User: What surface does this nanobody cover on its target, a GH12 family glycosyl hydrolase domain-containing protein from Actinomycetes?

Target: TNWQWSGQSNSVKSYSSIILGWHWGWQRPNTELPVRLSANRSIPTTWSYEVTGSGTMNVAYDLWLHNESNPGASSGPSDEIMIWPYKSGGAGPAGTLQANVNIGGGNWDLYRGWIDAGNGTGWNVFSFVRTSNTTSVNFNLRDFTGNLVNRGWLSSNKYLSSVQAGTEVFTGNGQLNTHSYWVDVQ

Starting nanobody: QVQLQESGGGLVQAGGSLRLSCAASGSGIVIRKADWDRQAPGKQRELVATISGFSLTYYADSVKGRFTISRDNAKNTVYLQMNSLKPEDTAVYYCNALIQTFTGGVEHYWGQGTQVTVSS

In silico complex, binder last:
Amino acid sequence: TNWQWSGQSNSVKSYSSIILGWHWGWQRPNTELPVRLSANRSIPTTWSYEVTGSGTMNVAYDLWLHNESNPGASSGPSDEIMIWPYKSGGAGPAGTLQANVNIGGGNWDLYRGWIDAGNGTGWNVFSFVRTSNTTSVNFNLRDFTGNLVNRGWLSSNKYLSSVQAGTEVFTGNGQLNTHSYWVDVQ
Amino acid sequence: QVQLQESGGGLVQAGGSLRLSCAASGSGIVIRKADWDRQAPGKQRELVATISGFSLTYYADSVKGRFTISRDNAKNTVYLQMNSLKPEDTAVYYCNALIQTFTGGVEHYWGQGTQVTVSS
Repeated sequence: TNWQWSGQSNSVKSYSSIILGWHWGWQRPNTELPVRLSANRSIPTTWSYEVTGSGTMNVAYDLWLHNESNPGASSGPSDEIMIWPYKSGGAGPAGTLQANVNIGGGNWDLYRGWIDAGNGTGWNVFSFVRTSNTTSVNFNLRDFTGNLVNRGWLSSNKYLSSVQAGTEVFTGNGQLNTHSYWVDVQ
Repeated sequence: QVQLQESGGGLVQAGGSLRLSCAASGSGIVIRKADWDRQAPGKQRELVATISGFSLTYYADSVKGRFTISRDNAKNTVYLQMNSLKPEDTAVYYCNALIQTFTGGVEHYWGQGTQVTVSS
């Protein structure tokens, strides 16, 4: 299954027939989220894909965190964590480079920033950007959140409320074709 | 230069439907988050729906099951499909978005508002 996104003309997003990315959360009650980080739940995941076309884009997990276990309309997220196993065309994350770390068999540049959502609200954003592209990952999301907790940048009292995966296409016709995708909260 | 353009408001009978659109102009951008807010006369502005990340959606209790927020990334456009409209839904509806450029810059933009009037 293929489709496209564009920040300009004719950009592309696509994924395989396996339920993945921006649609997996439609059945969220079955995922056991939100989960408090201090509960130390293991969240293994695999993702195998290919990218075709060209342009400025990424392939990423996008994790959202809240201060409370049942976030309502008035409770915005406190943090966002992105994990980029793939990027092209000069795409870069929000924030500034803080560190380089090894997690899950990969090497990642860790960025930290603040998203100003207006009216005195906003959230922290952390982005782990792989230093070389891969099209297959097998790692535990807990190791990424745990890295931030160990740094003192993320409180373990917060709740991981959403795990999403997909592509951001800024320009061009980049296309993500997912072969397999799996995430489990254990 | 990024601008948000809203459309789709108007007068509709109770029980009817409208679809609001909020189109972002510009190249090399991604909508990271978009909200629809509304403000009825004499009332505080309230959040109606949010779409963020790749597909995380959020709805005020008063509209759950009746309204759907969605987006078309190829057109950089966010939609609010409003079904089973009630007189209580009468308000000016505002779109706002956090928009990121490919180099990581993120800025907040507001639309001008569009009037929705639901007659009984």

Advisor: It covers strands bearing acidic and aromatic side chains, plus neighbouring loops rich in glycine, alanine and proline. All structures and outcomes here are model predictions, untested by experiment. Numbering is sequential along each chain, rather than by an antibody scheme.

User: Consider the nanobody changes Val30 to Ala, Thr101 to Asp, Thr103 to Ser and His108 to Arg. Do they raise, lower or preserve binding?

Advisor: They lower predicted binding, so the starting nanobody remains the working design. In CDR1, Val30 rests against target Glu168 and Phe170, while the smaller Ala keeps only Phe170. In CDR3, positions 101 and 103 stay peripheral, and Arg108 hydrogen-bonds to the backbone of target Ala117, where His packs. The nanobody shifts and gains backbone bonds elsewhere, which may not repay the lost packing.

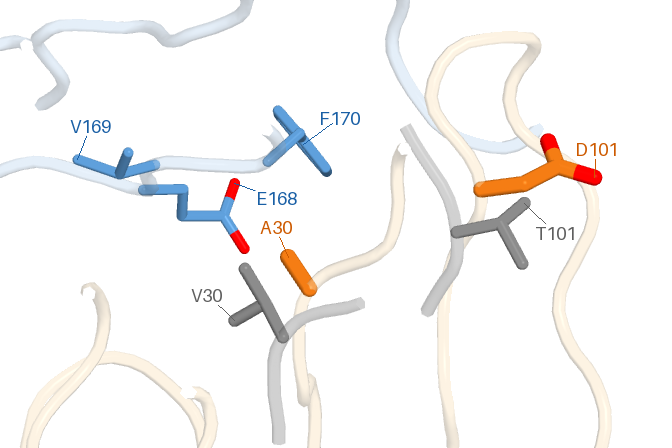
Val30 to Ala and Thr101 to Asp near target Glu168 and Phe170, with old side chains gray, new ones orange and target residues blue. These views use one predicted model apiece and draw its polar contacts as dashes; the text counts only contacts that most of the models share.

User: Can Val30 to Ile, Arg32 to Met, Lys33 to Glu and Ser52 to Met be regarded as beneficial?

Advisor: No, they are predicted to be very detrimental, leaving no reliable pose. CDR1's Arg32 forms salt bridges with target Glu80 and Glu168, which neutral Met cannot do. Lys33 against target Trp123 and CDR2's Ser52 against target Trp64 also change, so the blame is uncertain.

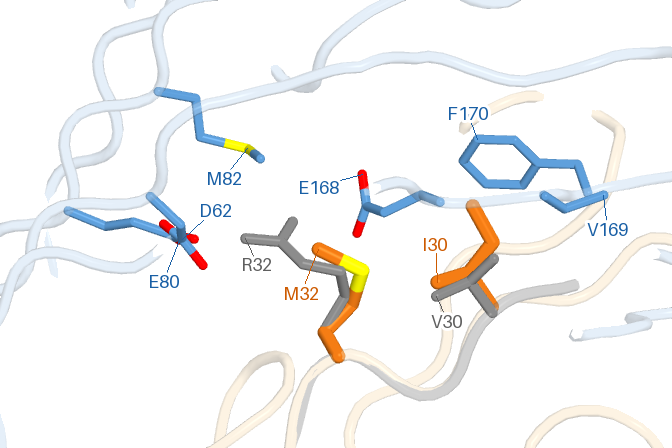
Arg32 to Met and Val30 to Ile, overlaid on the earlier pose near target Glu80, Glu168 and Phe170.

User: Will the target be bound less tightly after Ser27 to Asp, Arg32 to Ser and Gly53 to Ile?

Advisor: Yes, far less tightly in the prediction, with no dependable placement. Ser27 in CDR1 has no steady contact to lose, but Ser32 gives up the salt bridges. CDR2's Gly53 skims target Asp62, Trp64 and Gln164, where a branched side chain may not fit.

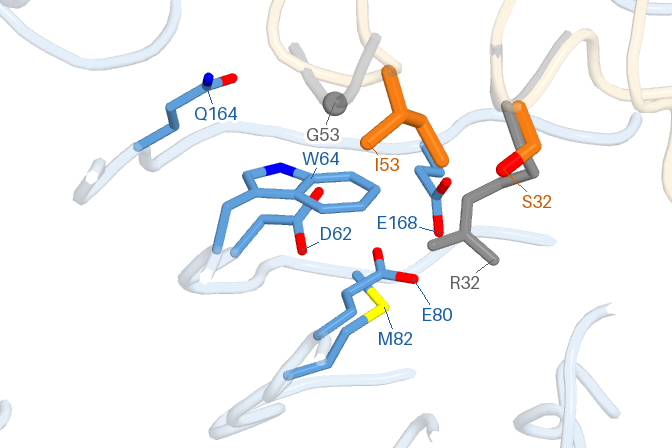
Gly53 to Ile and Arg32 to Ser, overlaid near target Asp62, Trp64 and Glu80.

User: Consider Phe54 to Leu with Leu56 to Tyr, both in CDR2. What happens to binding?

Advisor: Predicted binding falls sharply. Phe54 lies against target Ala60, Asp62 and the stretch from Gln164 to Glu168. In the shifted pose, Leu makes backbone hydrogen bonds but misses Ala60, Thr167 and Glu168. Tyr56 only grazes the target, whereas Leu56 packs against its Trp64 and Ser162. Shape seems to matter beyond hydrophobicity.

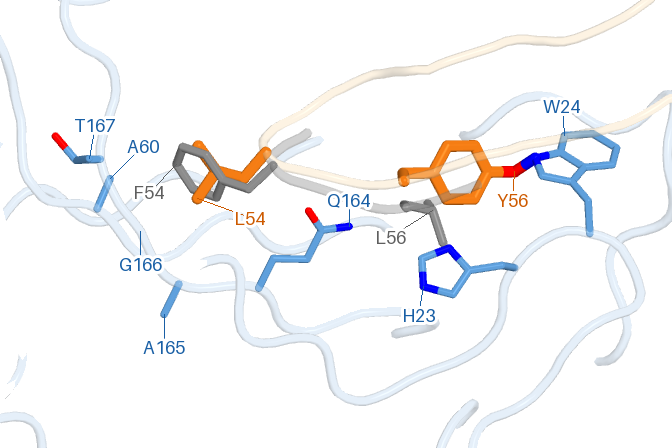
Phe54 to Leu and Leu56 to Tyr, with target Ala60 and Gln164 through Thr167.

User: Can Phe54 to Thr and Thr57 to Asp be regarded as beneficial?

Advisor: No, the model finds them detrimental. Small, polar Thr54 leaves the ring's site for target Ser16, while position 57 makes no lasting contact either way. The displaced nanobody finds new hydrogen bonds but loses packing on target Trp123 and Ala117, suggesting that Phe54 helps set its orientation.

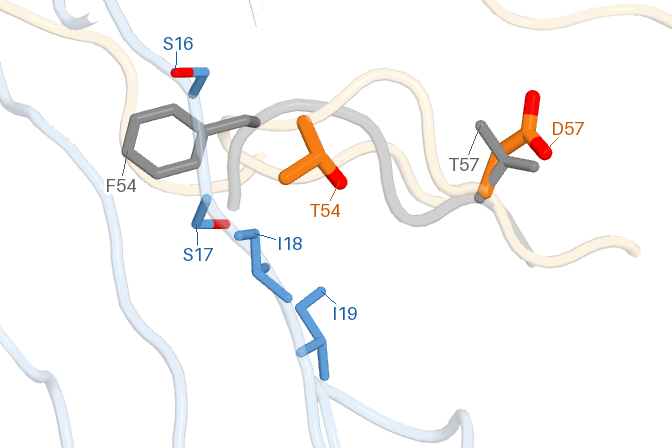
Phe54 to Thr and Thr57 to Asp near target Ser16 through Ile19, with the old binder overlaid on the new pose.

User: Will binding be weaker after Arg32 to Asp, Gly53 to Leu, Leu56 to Phe and Gly104 to Arg?

Advisor: Yes, it is predicted to be much weaker, with no convincing pose. Asp32 would face the target's glutamates with a like charge. The other changes add bulk near target Trp64 and, for CDR3's Gly104, beside the target loop from Gly92 to Ala94. Repulsion or crowding could be responsible.

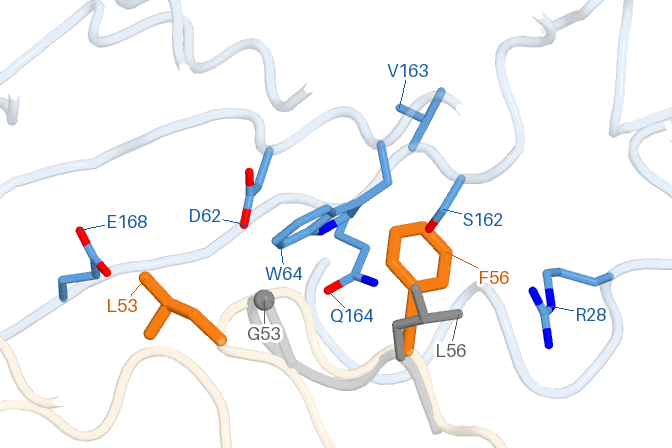
Leu56 to Phe and Gly53 to Leu, overlaid near target Trp64, Ser162 and Gln164.

User: Consider Leu56 to Asn, Thr57 to Pro and Tyr58 to Glu. Is binding raised, lowered or preserved?

Advisor: It is lowered in the model. Leu56 loses its hold on target Trp64 and Ser162, and Tyr58 its hold on target Gly72 and Ala73. Their polar replacements merely brush target His23 and Trp26 as the nanobody moves. Pro57 makes no steady contact but may constrain CDR2.

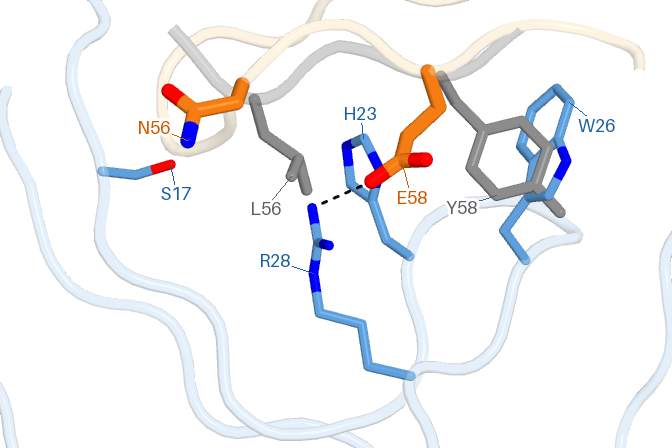
Tyr58 to Glu and Leu56 to Asn near target His23 and Trp26, with the old binder overlaid on the new pose.

User: Can Arg32 to Trp, Ser55 to His and Leu56 to Gln be regarded as helpful?

Advisor: No, they are computed to be very harmful, and the pose becomes uncertain. Trp offers bulk without the charge for a salt bridge, and Gln puts a polar group against target Trp64. His may also disturb CDR2, where Ser55 hydrogen-bonds to target Trp22 and Gln164.

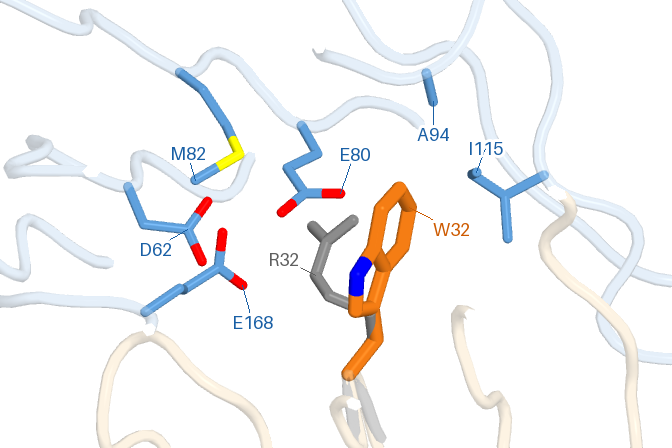
Arg32 to Trp, overlaid near target Glu80, Met82 and Glu168.

User: Will the target be held less tightly after Ser27 to Asn and Val106 to Asp?

Advisor: Yes, the predicted loss is large, and no trustworthy pose remains. Val106 in CDR3 packs against target Ile115, a nonpolar partner poorly suited to a carboxylate. Since Ser27 lacks a steady contact, Asp106 is the likelier cause.

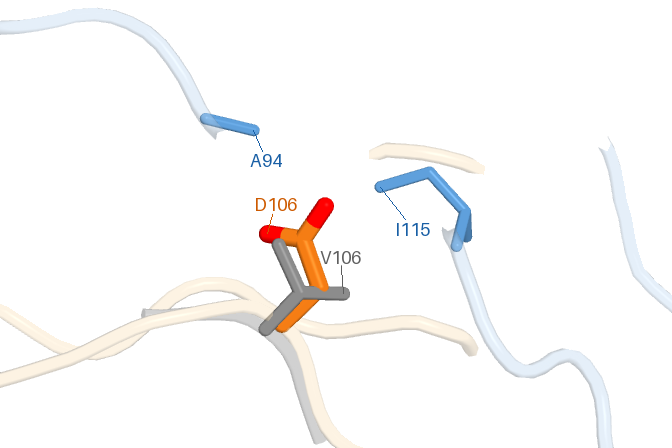
Val106 to Asp, overlaid near target Ala94 and Ile115.

User: Consider Tyr59 to Phe with Thr101 to Asp. What does this do to binding?

Advisor: It raises predicted binding, and this mutant becomes the working design. CDR2's Phe59, lacking the hydroxyl, now grazes target Ala73, while Asp101 brushes target Phe170 just as Thr does. Such light contacts hardly explain the gain. It may come indirectly, through new hydrogen bonds from Tyr58 to target His66 and from Leu56's backbone to target Gln164.

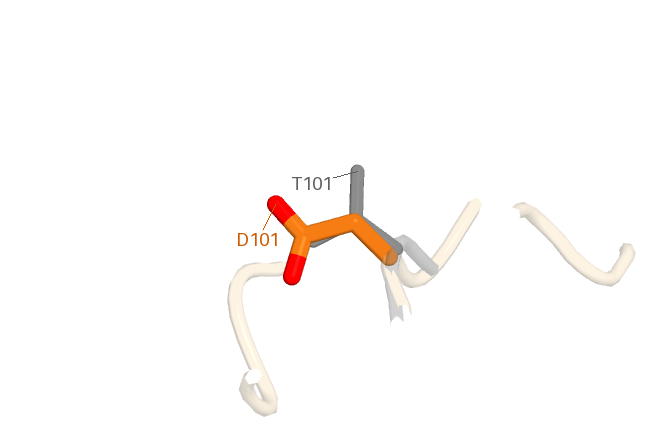
Thr101 to Asp, with no target residue close enough to be drawn.

User: Can Phe54 to Tyr, Asp101 to Glu and Gly104 to Tyr be regarded as beneficial?

Advisor: No, they look strongly detrimental in the prediction, which settles on no clear pose. Phe54's site along target Gln164 to Glu168 may not accept an added hydroxyl. Tyr104 could equally crowd target Pro93, while Glu101 lengthens a peripheral side chain.

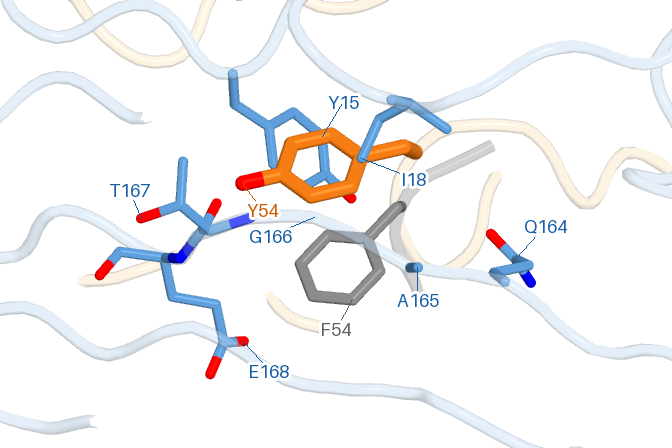
Phe54 to Tyr, overlaid near target Gln164 through Glu168.

User: Will binding be less tight after Arg32 to Tyr, Gly53 to Leu, Phe54 to Ser and Phe102 to Arg?

Advisor: Yes, much less tight in the model, without a credible pose. The mutant removes the salt bridge to target Glu80 and the Phe54 ring, and enlarges Gly53. It also puts a charge where CDR3's Phe102 packs against target Thr56 and Phe170. Any of these could be costly.

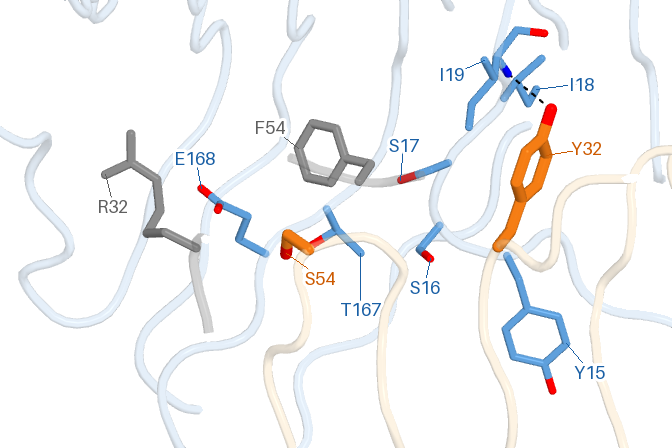
Phe54 to Ser and Arg32 to Tyr, with target Tyr15 through Ile19, Thr167 and Glu168.

User: Consider Arg32 to Asn, Ser52 to Gly, Ser55 to Val and Gly104 to Thr. How does binding respond?

Advisor: Predicted binding drops steeply, and placement is unreliable. Short, neutral Asn cannot form the salt bridge to target Glu80, and Gly52 has no side chain to set against target Trp64. Branched Val55 and Thr104 may strain their loops, near target Gln164 and Pro93 respectively.

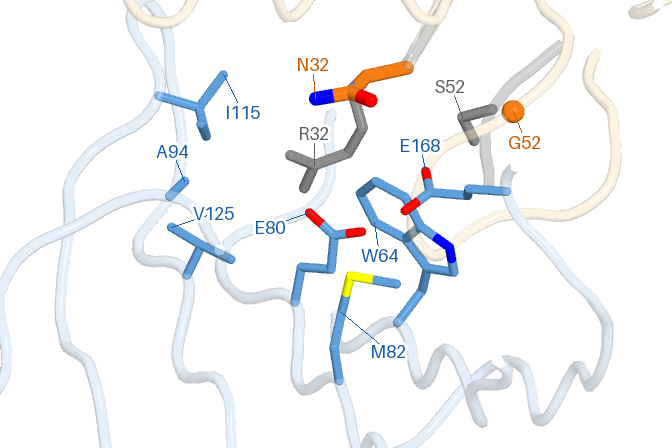
Arg32 to Asn and Ser52 to Gly, overlaid near target Trp64, Glu80 and Glu168.

User: Can Phe59 to Gly and Gly104 to Phe be regarded as beneficial?

Advisor: No, they are predicted to do severe harm, leaving the pose unresolved. Both original residues touch the target only lightly, Phe59 at Ala73 and Gly104 around Pro93. Removing one ring might loosen the nanobody's own structure, while adding the other might obstruct the target loop.

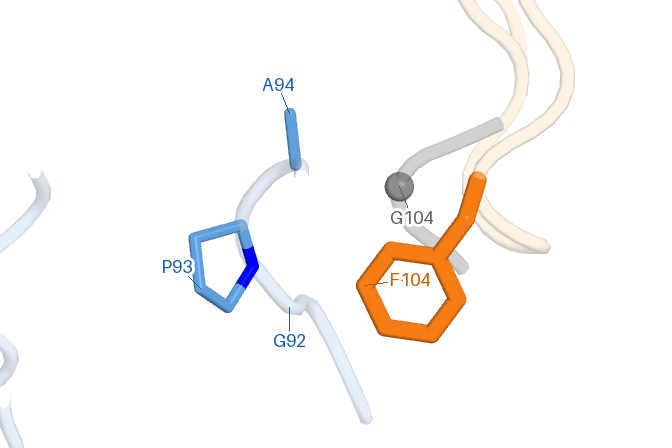
Gly104 to Phe beside target Gly92, Pro93 and Ala94.

User: Will the target be bound less tightly after Ser52 to Ala, Tyr58 to Asp, Phe59 to Tyr and Leu98 to Ile?

Advisor: No, more tightly according to the prediction, making this the working design. Ala52 stays against target Trp64 and adds a backbone hydrogen bond to target Gln164. Asp58 gives up Tyr's bond to target His66 and some loop packing, but bonds to the backbone of target Ala73, which Tyr59 still grazes. CDR3's Ile98 keeps target Ile115 and Ala117 but loses Trp123. The new bonds may outweigh the losses, though no change is isolated.

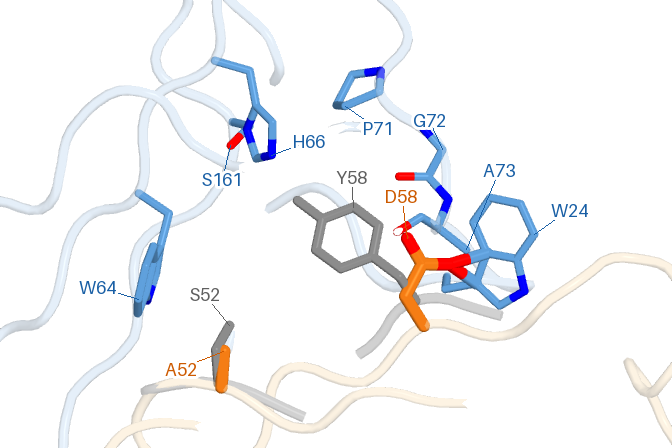
Tyr58 to Asp and Ser52 to Ala, with target Trp64, His66 and Pro71 through Ala73.

User: Consider Ala52 to Ser, Asp58 to His and Gly105 to Glu. Do they raise, lower or preserve binding?

Advisor: They raise predicted binding, and the mutant takes over as the working design. Ser52 retains Ala's contacts. His58 trades Asp's hydrogen bond for broader packing across target Pro71, Gly72 and Ala73, a plausible source of the gain, since CDR3's position 105 still has no steady contact. Lys33 gains target Pro77, although Arg32 lacks its bridge to target Glu168 and Phe54 loses target Ala60 and Asp62.

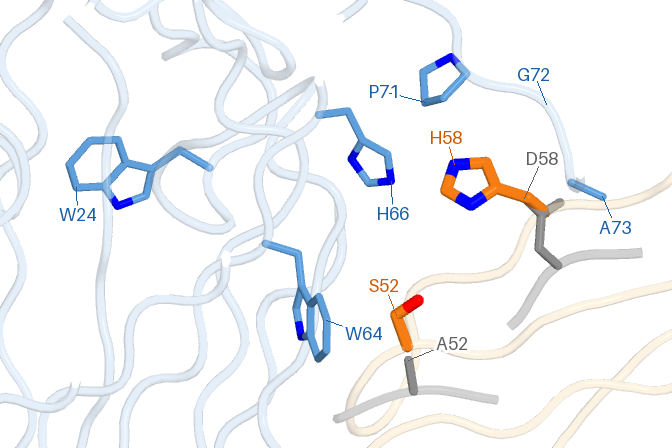
Asp58 to His and Ala52 to Ser, with target Trp64 and Pro71 through Ala73.

User: Which design is best overall, and what does this target want from a binder?

Advisor: That mutant is best, with a confidently modelled interface and far better predicted binding than the start. It carries Tyr58 to His, Leu98 to Ile, Thr101 to Asp and Gly105 to Glu.

Final nanobody: QVQLQESGGGLVQAGGSLRLSCAASGSGIVIRKADWDRQAPGKQRELVATISGFSLTHYADSVKGRFTISRDNAKNTVYLQMNSLKPEDTAVYYCNAIIQDFTGEVEHYWGQGTQVTVSS

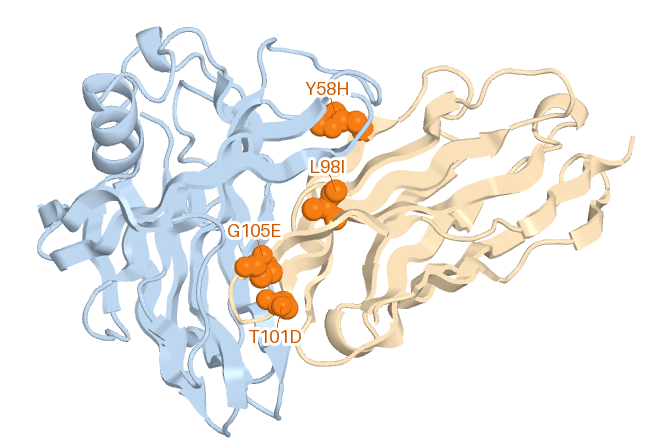
The whole final complex, with the target pale blue, the binder pale orange and side chains differing from the start as orange spheres.

The predictions favor a long, positive Arg32 facing target Glu80. In CDR2, they favor a small residue at 52 and Leu56 against target Trp64, with Phe54 retained and backbone hydrogen bonds to target Gln164. Position 58 is more adaptable, with His spanning the target's Pro71 to Ala73 loop.

Nonpolar contacts complete the interface: Val30 and Phe102 on target Phe170, Ile98 on target Ala117 and Trp123, and Val106 on target Ile115. Added acidic side chains are tolerated at peripheral positions 101 and 105.

The predictions disfavor replacing Arg32, Phe54 or Leu56, enlarging Gly53 or Gly104, and putting an acid at 106. Since every mutant combines changes, these remain inferences about individual positions.